# An antibody Fv on the helices of a DUF7667 protein

The binder, an antibody Fv, covers a largely helical surface of a DUF7667 family protein from Bacillales, where exposed aromatic side chains alternate with amides and charged groups. All structures and binding outcomes here are computed by a model rather than measured.

Target sequence: MYVVHRVAELLVLSQHRPLTEHEQKEWRESEQFLINREWNLAKLKNFSEMAHMTDDTEWQHEICEKLERMEEAQ

Starting design: VH: EVQLQQSGPELVKPGASVKISCKASGYNFTVNNINWVKQSHGKSLEWIGDIFPGEDVTSYNQKFKARATLTVDKSSSTAYMELRSLTSEDSAVYYCVKVEYYGLTPLITDVWGTGTTVTVSS VL: DIVMTQSPASLAVSLGQRATISCRASKSLDEEDVIFLHWYQQKPGQPPKLLIYLVSNLESGVPVRFSGSGSGTDFTLNIHPVEEEDVATYYCQHVSLRLVTFGSGTKLEIK

In silico complex, binder last:
């Protein structure tokens, strides 16, 4: 996942010097993306339980497909 | 400055559909969830759903799931909410809202759109 | 699903006095150490504005005369001292993985 790699680079850089304004912006955007992604993963897993309980096969497929896409982006 | 500019007011008949736009500027559109919220005539707020533009992931309040569709156009940084089979109870102001987080702590809303008034009349 | 019940529906307070607004959850919100309960202020003709997040944390730029507290099912927003600019409607909000819910609102007026 490119975002995780960039965060690691910025973390290493920050140990040797202050980040530039551009690098600080990249850090904040990367942090927000990762947090939003993790929250949405948790939501999808929770909704997967609901789709199973209601036997909604179409919704189960939609959730599965979205989870696979998010895993590929990793 | 982060801004969410919504489309203008809509006057529609019962049974019709409406599609509201929300153009984002001042931040990377793909990074944060966009929520949609209904406020009927100064009453309590209702959450319709959200969309994560970065990975095109949607979730809905079950009350609206059958009638609402959330989409995005990443090239224009615009989110859309379509609401179908309108009734007079759908007359409200609709907001798009950018979700922000402080560190690892999820906050749902801090930047609200300009609002779109929808009036459903016969 | 969790329902947020807000009281009072309206409140009139003299300048300089304390306003107390209550929000009750239909189930305890003490699952882990984090309670996603927030407070918003809405002035006429404007969208809501975040005041307090995670029960008791002030949003940037919010005066310290606003405070939040609570646990379990019972949460409060306090305004002390009340000023003219505080005339607004106040909403609590709870966030879960499945649903975002809002209280019914409390209209604050100066008497």
């Amino acid at each position: 996942m490119y975002v995780v790699h960039r965060v690691a680079e910025l973390l290493v850089l920050s140990q040797h010097r202050p980040l530039t304004e551009h690098e600080q912006k990249e850090w904040r955007e990367s942090e927000q993306f990762l947090i939003n992604r993790e929250w949405n993963l948790a939501k999808l897993k929770n909704f997967s339980e609901m789709a199973h309980m209601t036997d909604d096969t179409e919704w189960q497929h939609e959730i599965c497909e979205k989870l696979e896409r998010m895993e590929e982006a990793q | 400055e982060v801004q969410l500019q919504q489309s203008g007011p809509e006057l529609v008949k019962p049974g019709a559909s409406v599609k509201i736009s929300c153009k984002a500027s001042g931040y990377n559109f793909t990074v944060n969830n966009i929520n949609w919220v209904k406020q009927s005539h100064g009453k309590s707020l209702e959450w319709i759903g959200d969309i994560f533009p970065g990975e095109d992931v949607t979730s809905y309040n079950q009350k609206f799931k059958a009638r609402a569709t959330l989409t995005v156009d990443k090239s224009s940084s615009t989110a859309y909410m379509e609401l179908r089979s309108l009734t007079s109870e759908d007359s409200a102001v609709y907001y798009c809202v950018k979700v922000e987080y402080y560190g690892l702590t999820p906050l749902i809303t801090d930047v609200w759109g300009t609002g779109t008034t929808v009036t459903v009349s016969s | 699903d969790i329902v947020m019940t807000q009281s009072p529906a309206s409140l009139a307070v003299s300048l300089g006095q304390r306003a107390t607004i209550s929000c009750r959850a239909s189930k305890s919100l003490d699952e882990e150490d984090v309670i996603f309960l927030h407070w918003y202020q809405q002035k006429p003709g404007q969208p809501p504005k975040l005041l307090i997040y995670l029960v008791s944390n002030l949003e940037s730029g919010v005066p310290v005369r606003f405070s939040g507290s609570g646990s379990g099912t019972d949460f409060t927003l306090n305004i002390h001292p009340v000023e003219e600019e505080d005339v607004a409607t106040y909403y609590c909000q709870h966030v879960s993985l499945r649903l975002v819910t809002f209280g019914s609102g409390t209209k604050l007026e100066i008497k």

Numbering runs sequentially along each chain, with VH and VL marking binder residues. Each mutant is built on, and compared with, the reference: the best design up to that point.

## The helix around target N36 and N40

VH N33Y, in CDR-H1, underperforms the starting design in silico. The asparagine hydrogen-bonds to target N40 and, through its backbone, to N36. Tyrosine keeps a bond to N40 and lies against N36 and W39, but VH Y101 and P106 lose packing on those same residues. The ring may be crowding its neighbors.

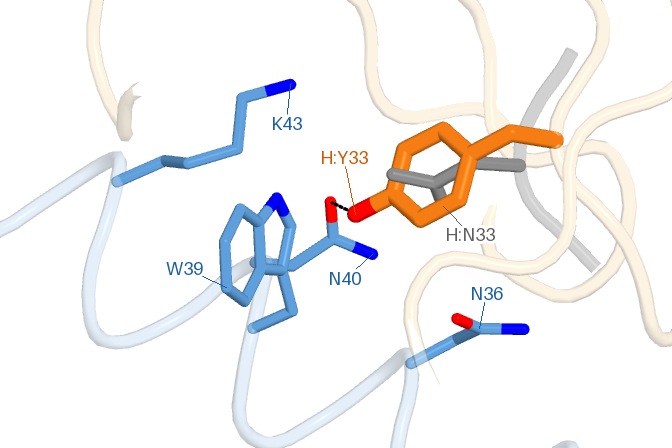
VH N33Y beside target N36, W39, N40 and K43, with the old side chain gray, the new one orange and the target's residues blue. Here and below, any dashes link polar atoms that lie close in one sampled model; some don't hold up in repeat predictions, and the text doesn't count them.

VH F52W, in CDR-H2, is favored by the calculation and becomes the reference. Phenylalanine rests on target F33, N36, R37 and N40; tryptophan gives up N36 and reaches M70. The larger ring probably covers this patch more fully, and the gain comes even though VH E55 loses its salt bridge to target R37.

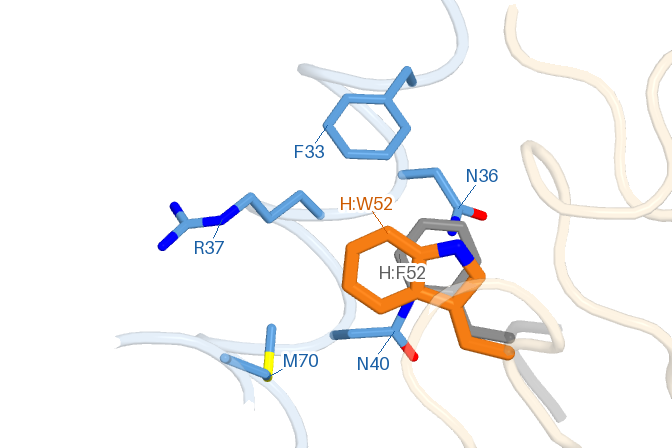
VH F52W with target F33, N36, R37, N40 and M70.

VH V31L + N33A, both in CDR-H1, is expected neither to help nor to hurt, so the reference stays. Leucine repeats valine's contacts with target E29, Q32, F33 and N36. Alanine drops the hydrogen bonds to N36 and N40, while VH E55 recovers its salt bridge. Either those hydrogen bonds are dispensable or other changes offset their loss.

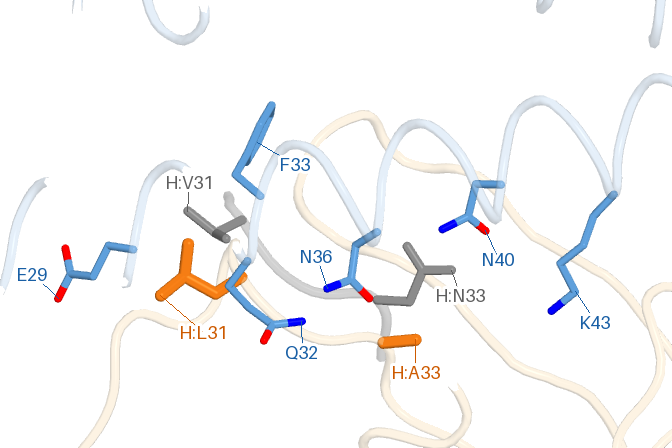
VH V31L + N33A with target E29, Q32, F33, N36, N40 and K43.

VH N32Y + Y101R, in CDR-H1 and CDR-H3, performs on a par with the reference in silico and is not kept. VH Y32 replaces a hydrogen bond to target Q32 with packing. VH R101 retains tyrosine's backbone bond to Q32 and its contact with I35 and W39, but lets go of N36. An aromatic ring seems optional at VH 101.

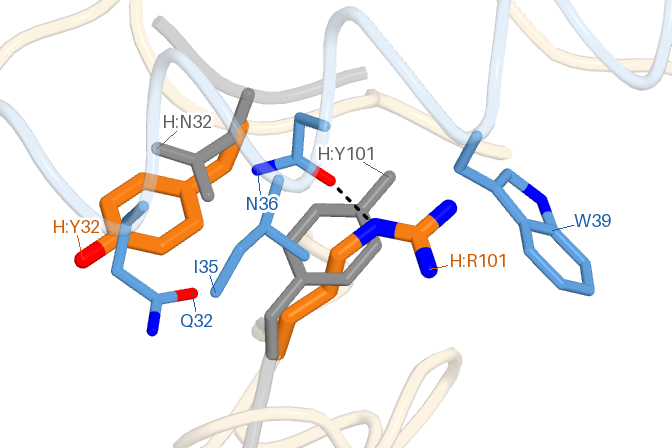
VH N32Y + Y101R with target Q32, I35, N36 and W39.

## Around target W39 and K43

The calculation strongly disfavors VH D50Y + P106V. In CDR-H2, tyrosine hydrogen-bonds to target N40 and lies against K43, but cannot replace aspartate's salt bridge to that lysine. In CDR-H3, valine loses proline's contact with target W39. Leaving the lysine without its counter-charge is a plausible cost, though either swap could be responsible.

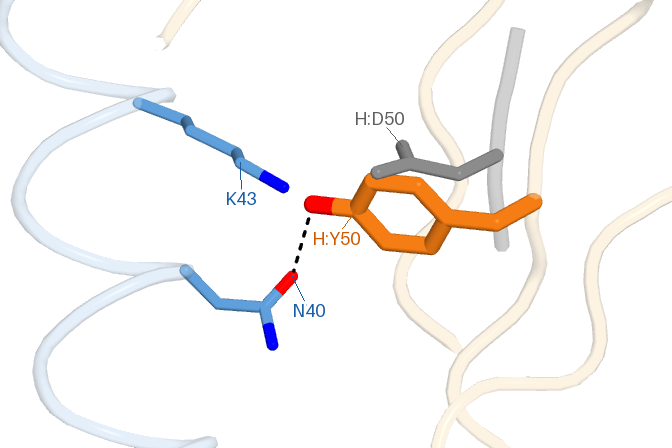
VH D50Y with target N40 and K43.

VH Y101N + VL L97R outperforms the reference in silico, and both swaps carry forward. The small VH N101 hydrogen-bonds to target Q32 and touches I35, giving up N36 and W39. In CDR-L3, arginine covers the same target W39, A42, K43 and N46 as leucine did, presumably using its long aliphatic stem. VH E55 also regains its bridge to target R37. The contacts do not reveal which swap matters more.

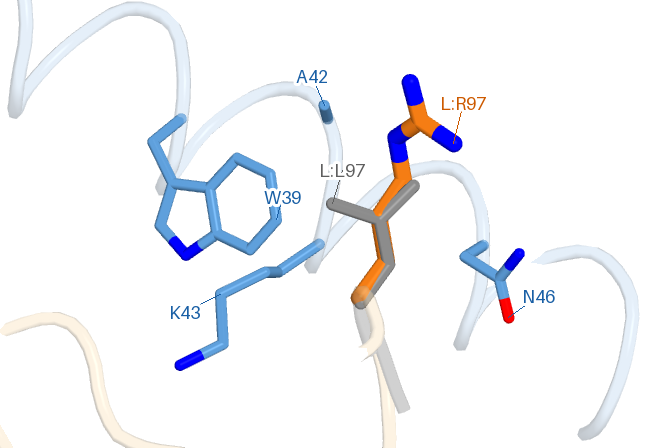
VL L97R with target W39, A42, K43 and N46.

VH W52F + VL R97L, which restores two starting residues, is expected to hurt. Phenylalanine adds contact with target N36, leucine falls short of N46, and VH N33 loses its hydrogen bond to N36. With VH N101 still present, the result suggests that tryptophan, arginine or both contribute to the reference's advantage.

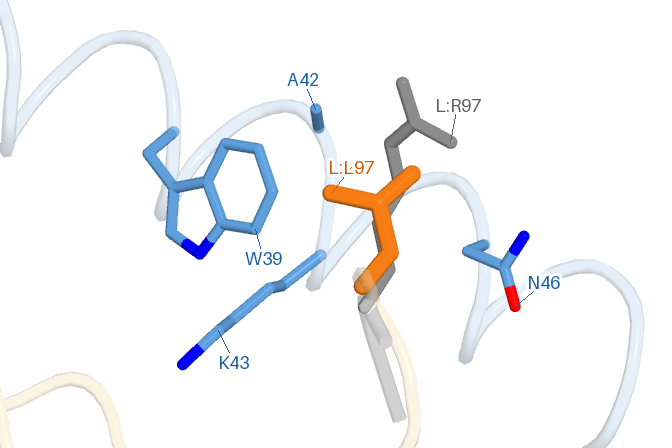
VL R97L with target W39, A42, K43 and N46.

## The patch around target F33 and M70

VH N33S + W52F underperforms by a wide margin in silico. Serine hydrogen-bonds to target N36 but no longer to N40, and phenylalanine again adds N36 to the ring's contacts. Shrinking both side chains may leave target N40 poorly supported. Since alanine at VH 33 is tolerated alongside tryptophan, the missing bond alone is an unlikely explanation.

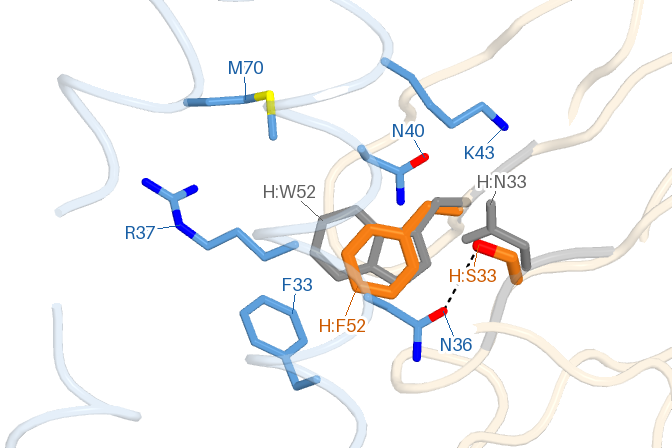
VH N33S + W52F with target F33, N36, R37, N40, K43 and M70.

VH G54Y, in CDR-H2, is disfavored by the calculation. Glycine only grazes target F33, whereas tyrosine settles against F33 and A73. However, the adjacent VH E55 loses both its packing and its salt bridge with target R37. Glycine may permit a loop shape that a bulky residue disturbs, so added contact need not mean improvement.

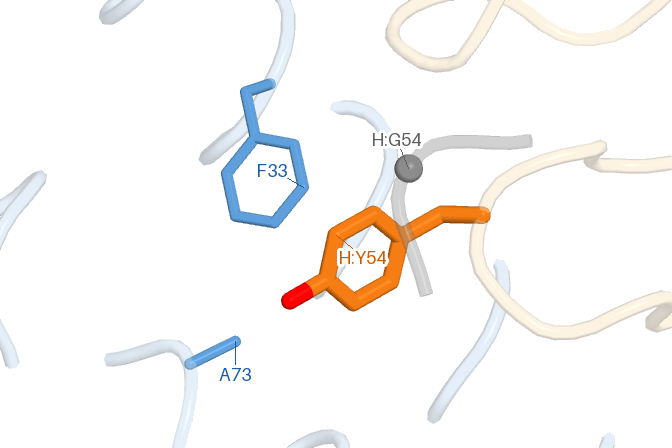
VH G54Y with target F33 and A73.

VH T30V + D56E is expected to hurt. In CDR-H1, valine turns threonine's glancing touch on target F33 into packing. In CDR-H2, glutamate makes no lasting contact, and the backbone hydrogen bond that aspartate's position made to target K66 disappears. That loss may outweigh the new packing: conserving charge does not guarantee the same backbone geometry.

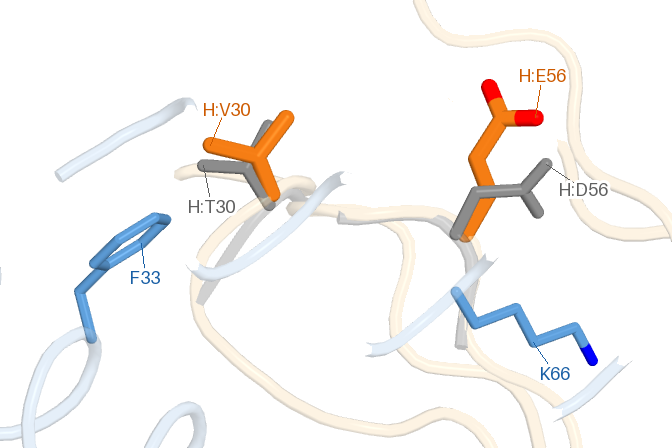
VH T30V + D56E with target F33 and K66.

## CDR-H2 along target L44, F47 and R37

In silico, VH N32Y + V57M underperforms. VH N32 now only brushes target N36, and tyrosine adds packing on Q32. In CDR-H2, methionine keeps valine's contacts with target L44 and M70 but loses N40. VH N32Y also appears in an earlier neutral pair, so suspicion leans toward the long, flexible methionine, without proof.

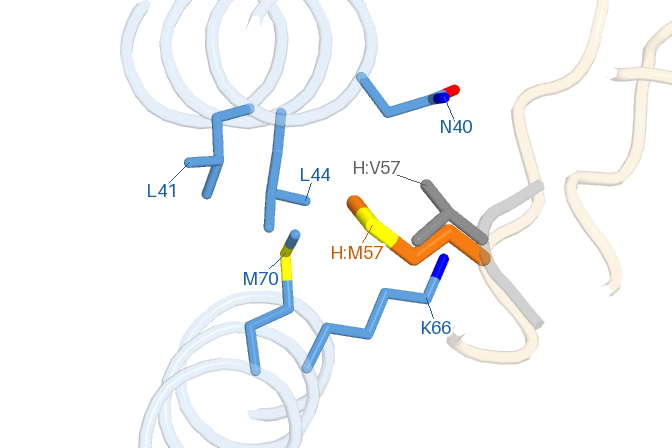
VH V57M with target N40, L41, L44, K66 and M70.

VH S59N + T105I is heavily disfavored by the calculation. In CDR-H2, serine hydrogen-bonds to target K43 and touches F47; asparagine lies against both without the bond. In CDR-H3, isoleucine loses threonine's faint contact with target I35. As with VH D50Y, target K43 loses a polar partner, a possible common cause in two mutants that each carry a second swap.

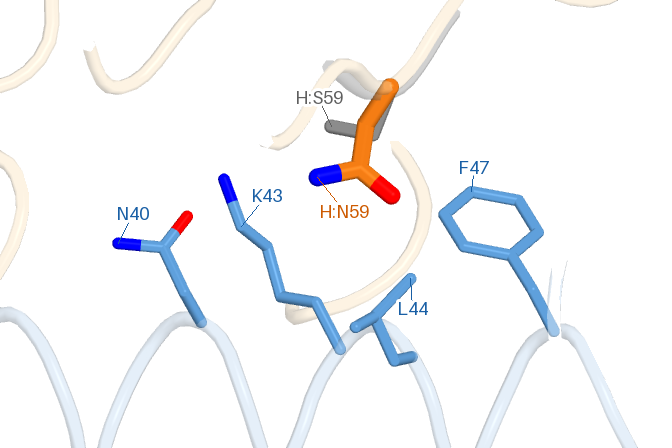
VH S59N with target N40, K43, L44 and F47.

VH W52F + V57I is expected to hurt considerably. Isoleucine touches target N40, L44 and M70 just as valine does. Phenylalanine keeps tryptophan's partners and adds N36, while VH N33 loses its bond to N36. These contacts hardly explain so large a drop, though the direction matches the other returns to phenylalanine.

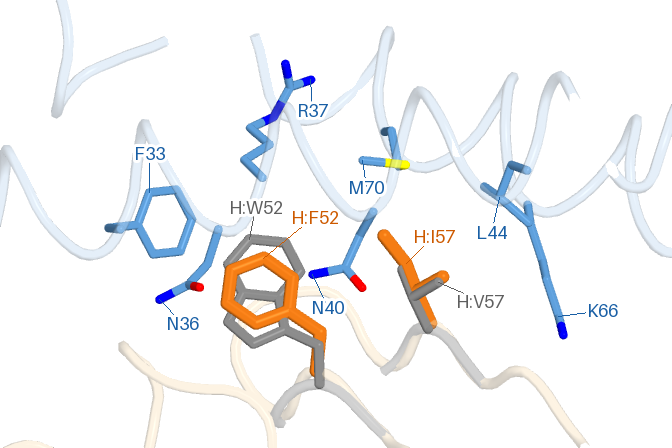
VH W52F + V57I with target F33, N36, R37, N40, L44, K66 and M70.

The calculation disfavors VH E55L + P106Y. Glutamate pairs with target R37, touches M70 and makes a backbone bond to K66. Leucine keeps M70 but shifts toward A73 and R69, abandoning R37. VH Y106 reaches target W39, which proline does not steadily touch in this reference. The new nonpolar contacts apparently fail to make up for the lost charge pair.

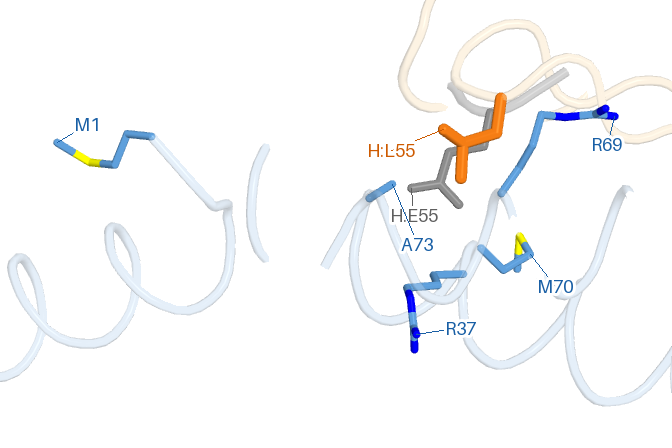
VH E55L with target M1, R37, R69, M70 and A73.

## CDR-L3 and CDR-H2 together

VH E55S + VL R97D severely underperforms in silico. The model cannot place this mutant reliably, so its contacts cannot be read. Serine removes the charge that pairs with target R37, and aspartate puts a short, charged side chain where arginine lies along W39, A42, K43 and N46. Either could undermine the interface.

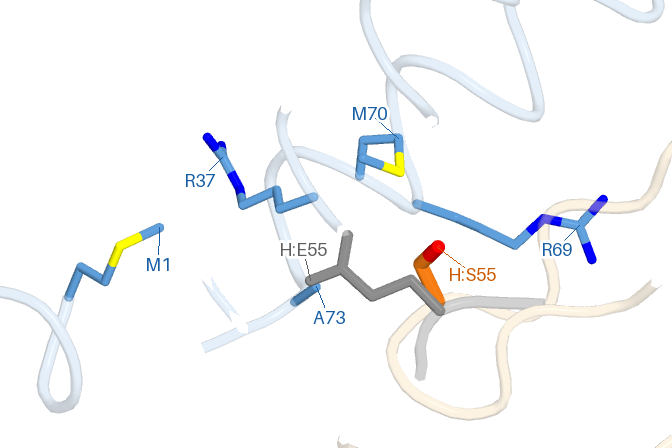
VH E55S with target M1, R37, R69, M70 and A73.

VH T58I + VL R98I is expected to help and becomes the reference. In CDR-H2, neither threonine nor isoleucine at VH 58 holds a lasting target contact. In CDR-L3, isoleucine keeps arginine's packing on target F47 and M50 and adds N46. A nonpolar side chain plausibly suits this greasy patch, although an indirect effect of VH I58 remains possible.

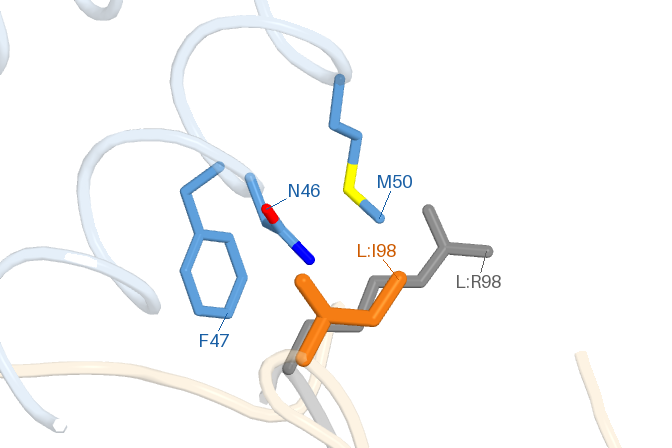
VL R98I with target N46, F47 and M50.

## What this target wants from a binder

The best design overall carries VH F52W + T58I + Y101N and VL L97R + R98I. It is strongly favored over the start by the calculation, and its interface is predicted with confidence.

Final design: VH: EVQLQQSGPELVKPGASVKISCKASGYNFTVNNINWVKQSHGKSLEWIGDIWPGEDVISYNQKFKARATLTVDKSSSTAYMELRSLTSEDSAVYYCVKVENYGLTPLITDVWGTGTTVTVSS VL: DIVMTQSPASLAVSLGQRATISCRASKSLDEEDVIFLHWYQQKPGQPPKLLIYLVSNLESGVPVRFSGSGSGTDFTLNIHPVEEEDVATYYCQHVSRILVTFGSGTKLEIK

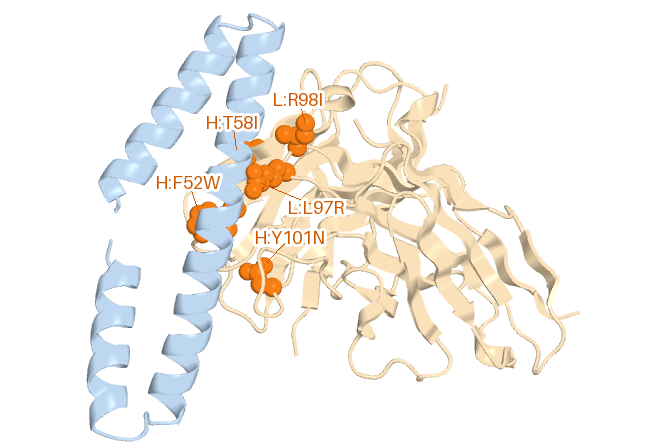
The whole final complex, with the target pale blue, the binder pale orange and side chains that differ from the start as orange spheres.

The predictions favor an interface built around CDR-H2, with tryptophan at VH 52 over target F33, N36, R37 and N40. That is the only gain isolated by a single swap. Around it, they favor aspartate at VH 50 and serine at VH 59 for target K43, glutamate at VH 55 for R37, and a compact valine at VH 57 against L44 and M70. VH G54 and D56 appear best left alone.

In CDR-L3, the preferred design has a long arginine at VL 97 along target W39 to N46, and a nonpolar isoleucine at VL 98 on F47 and M50. VH N33 supplies hydrogen bonds to target N36 and N40, though alanine can be tolerated there, and VH 101 accepts quite different side chains.

The calculations argue against tyrosine at VH 33 or 54 and, less certainly because the swaps come in pairs, against enlarging VH 57, putting aspartate at VL 97, or depriving target K43 and R37 of their polar partners.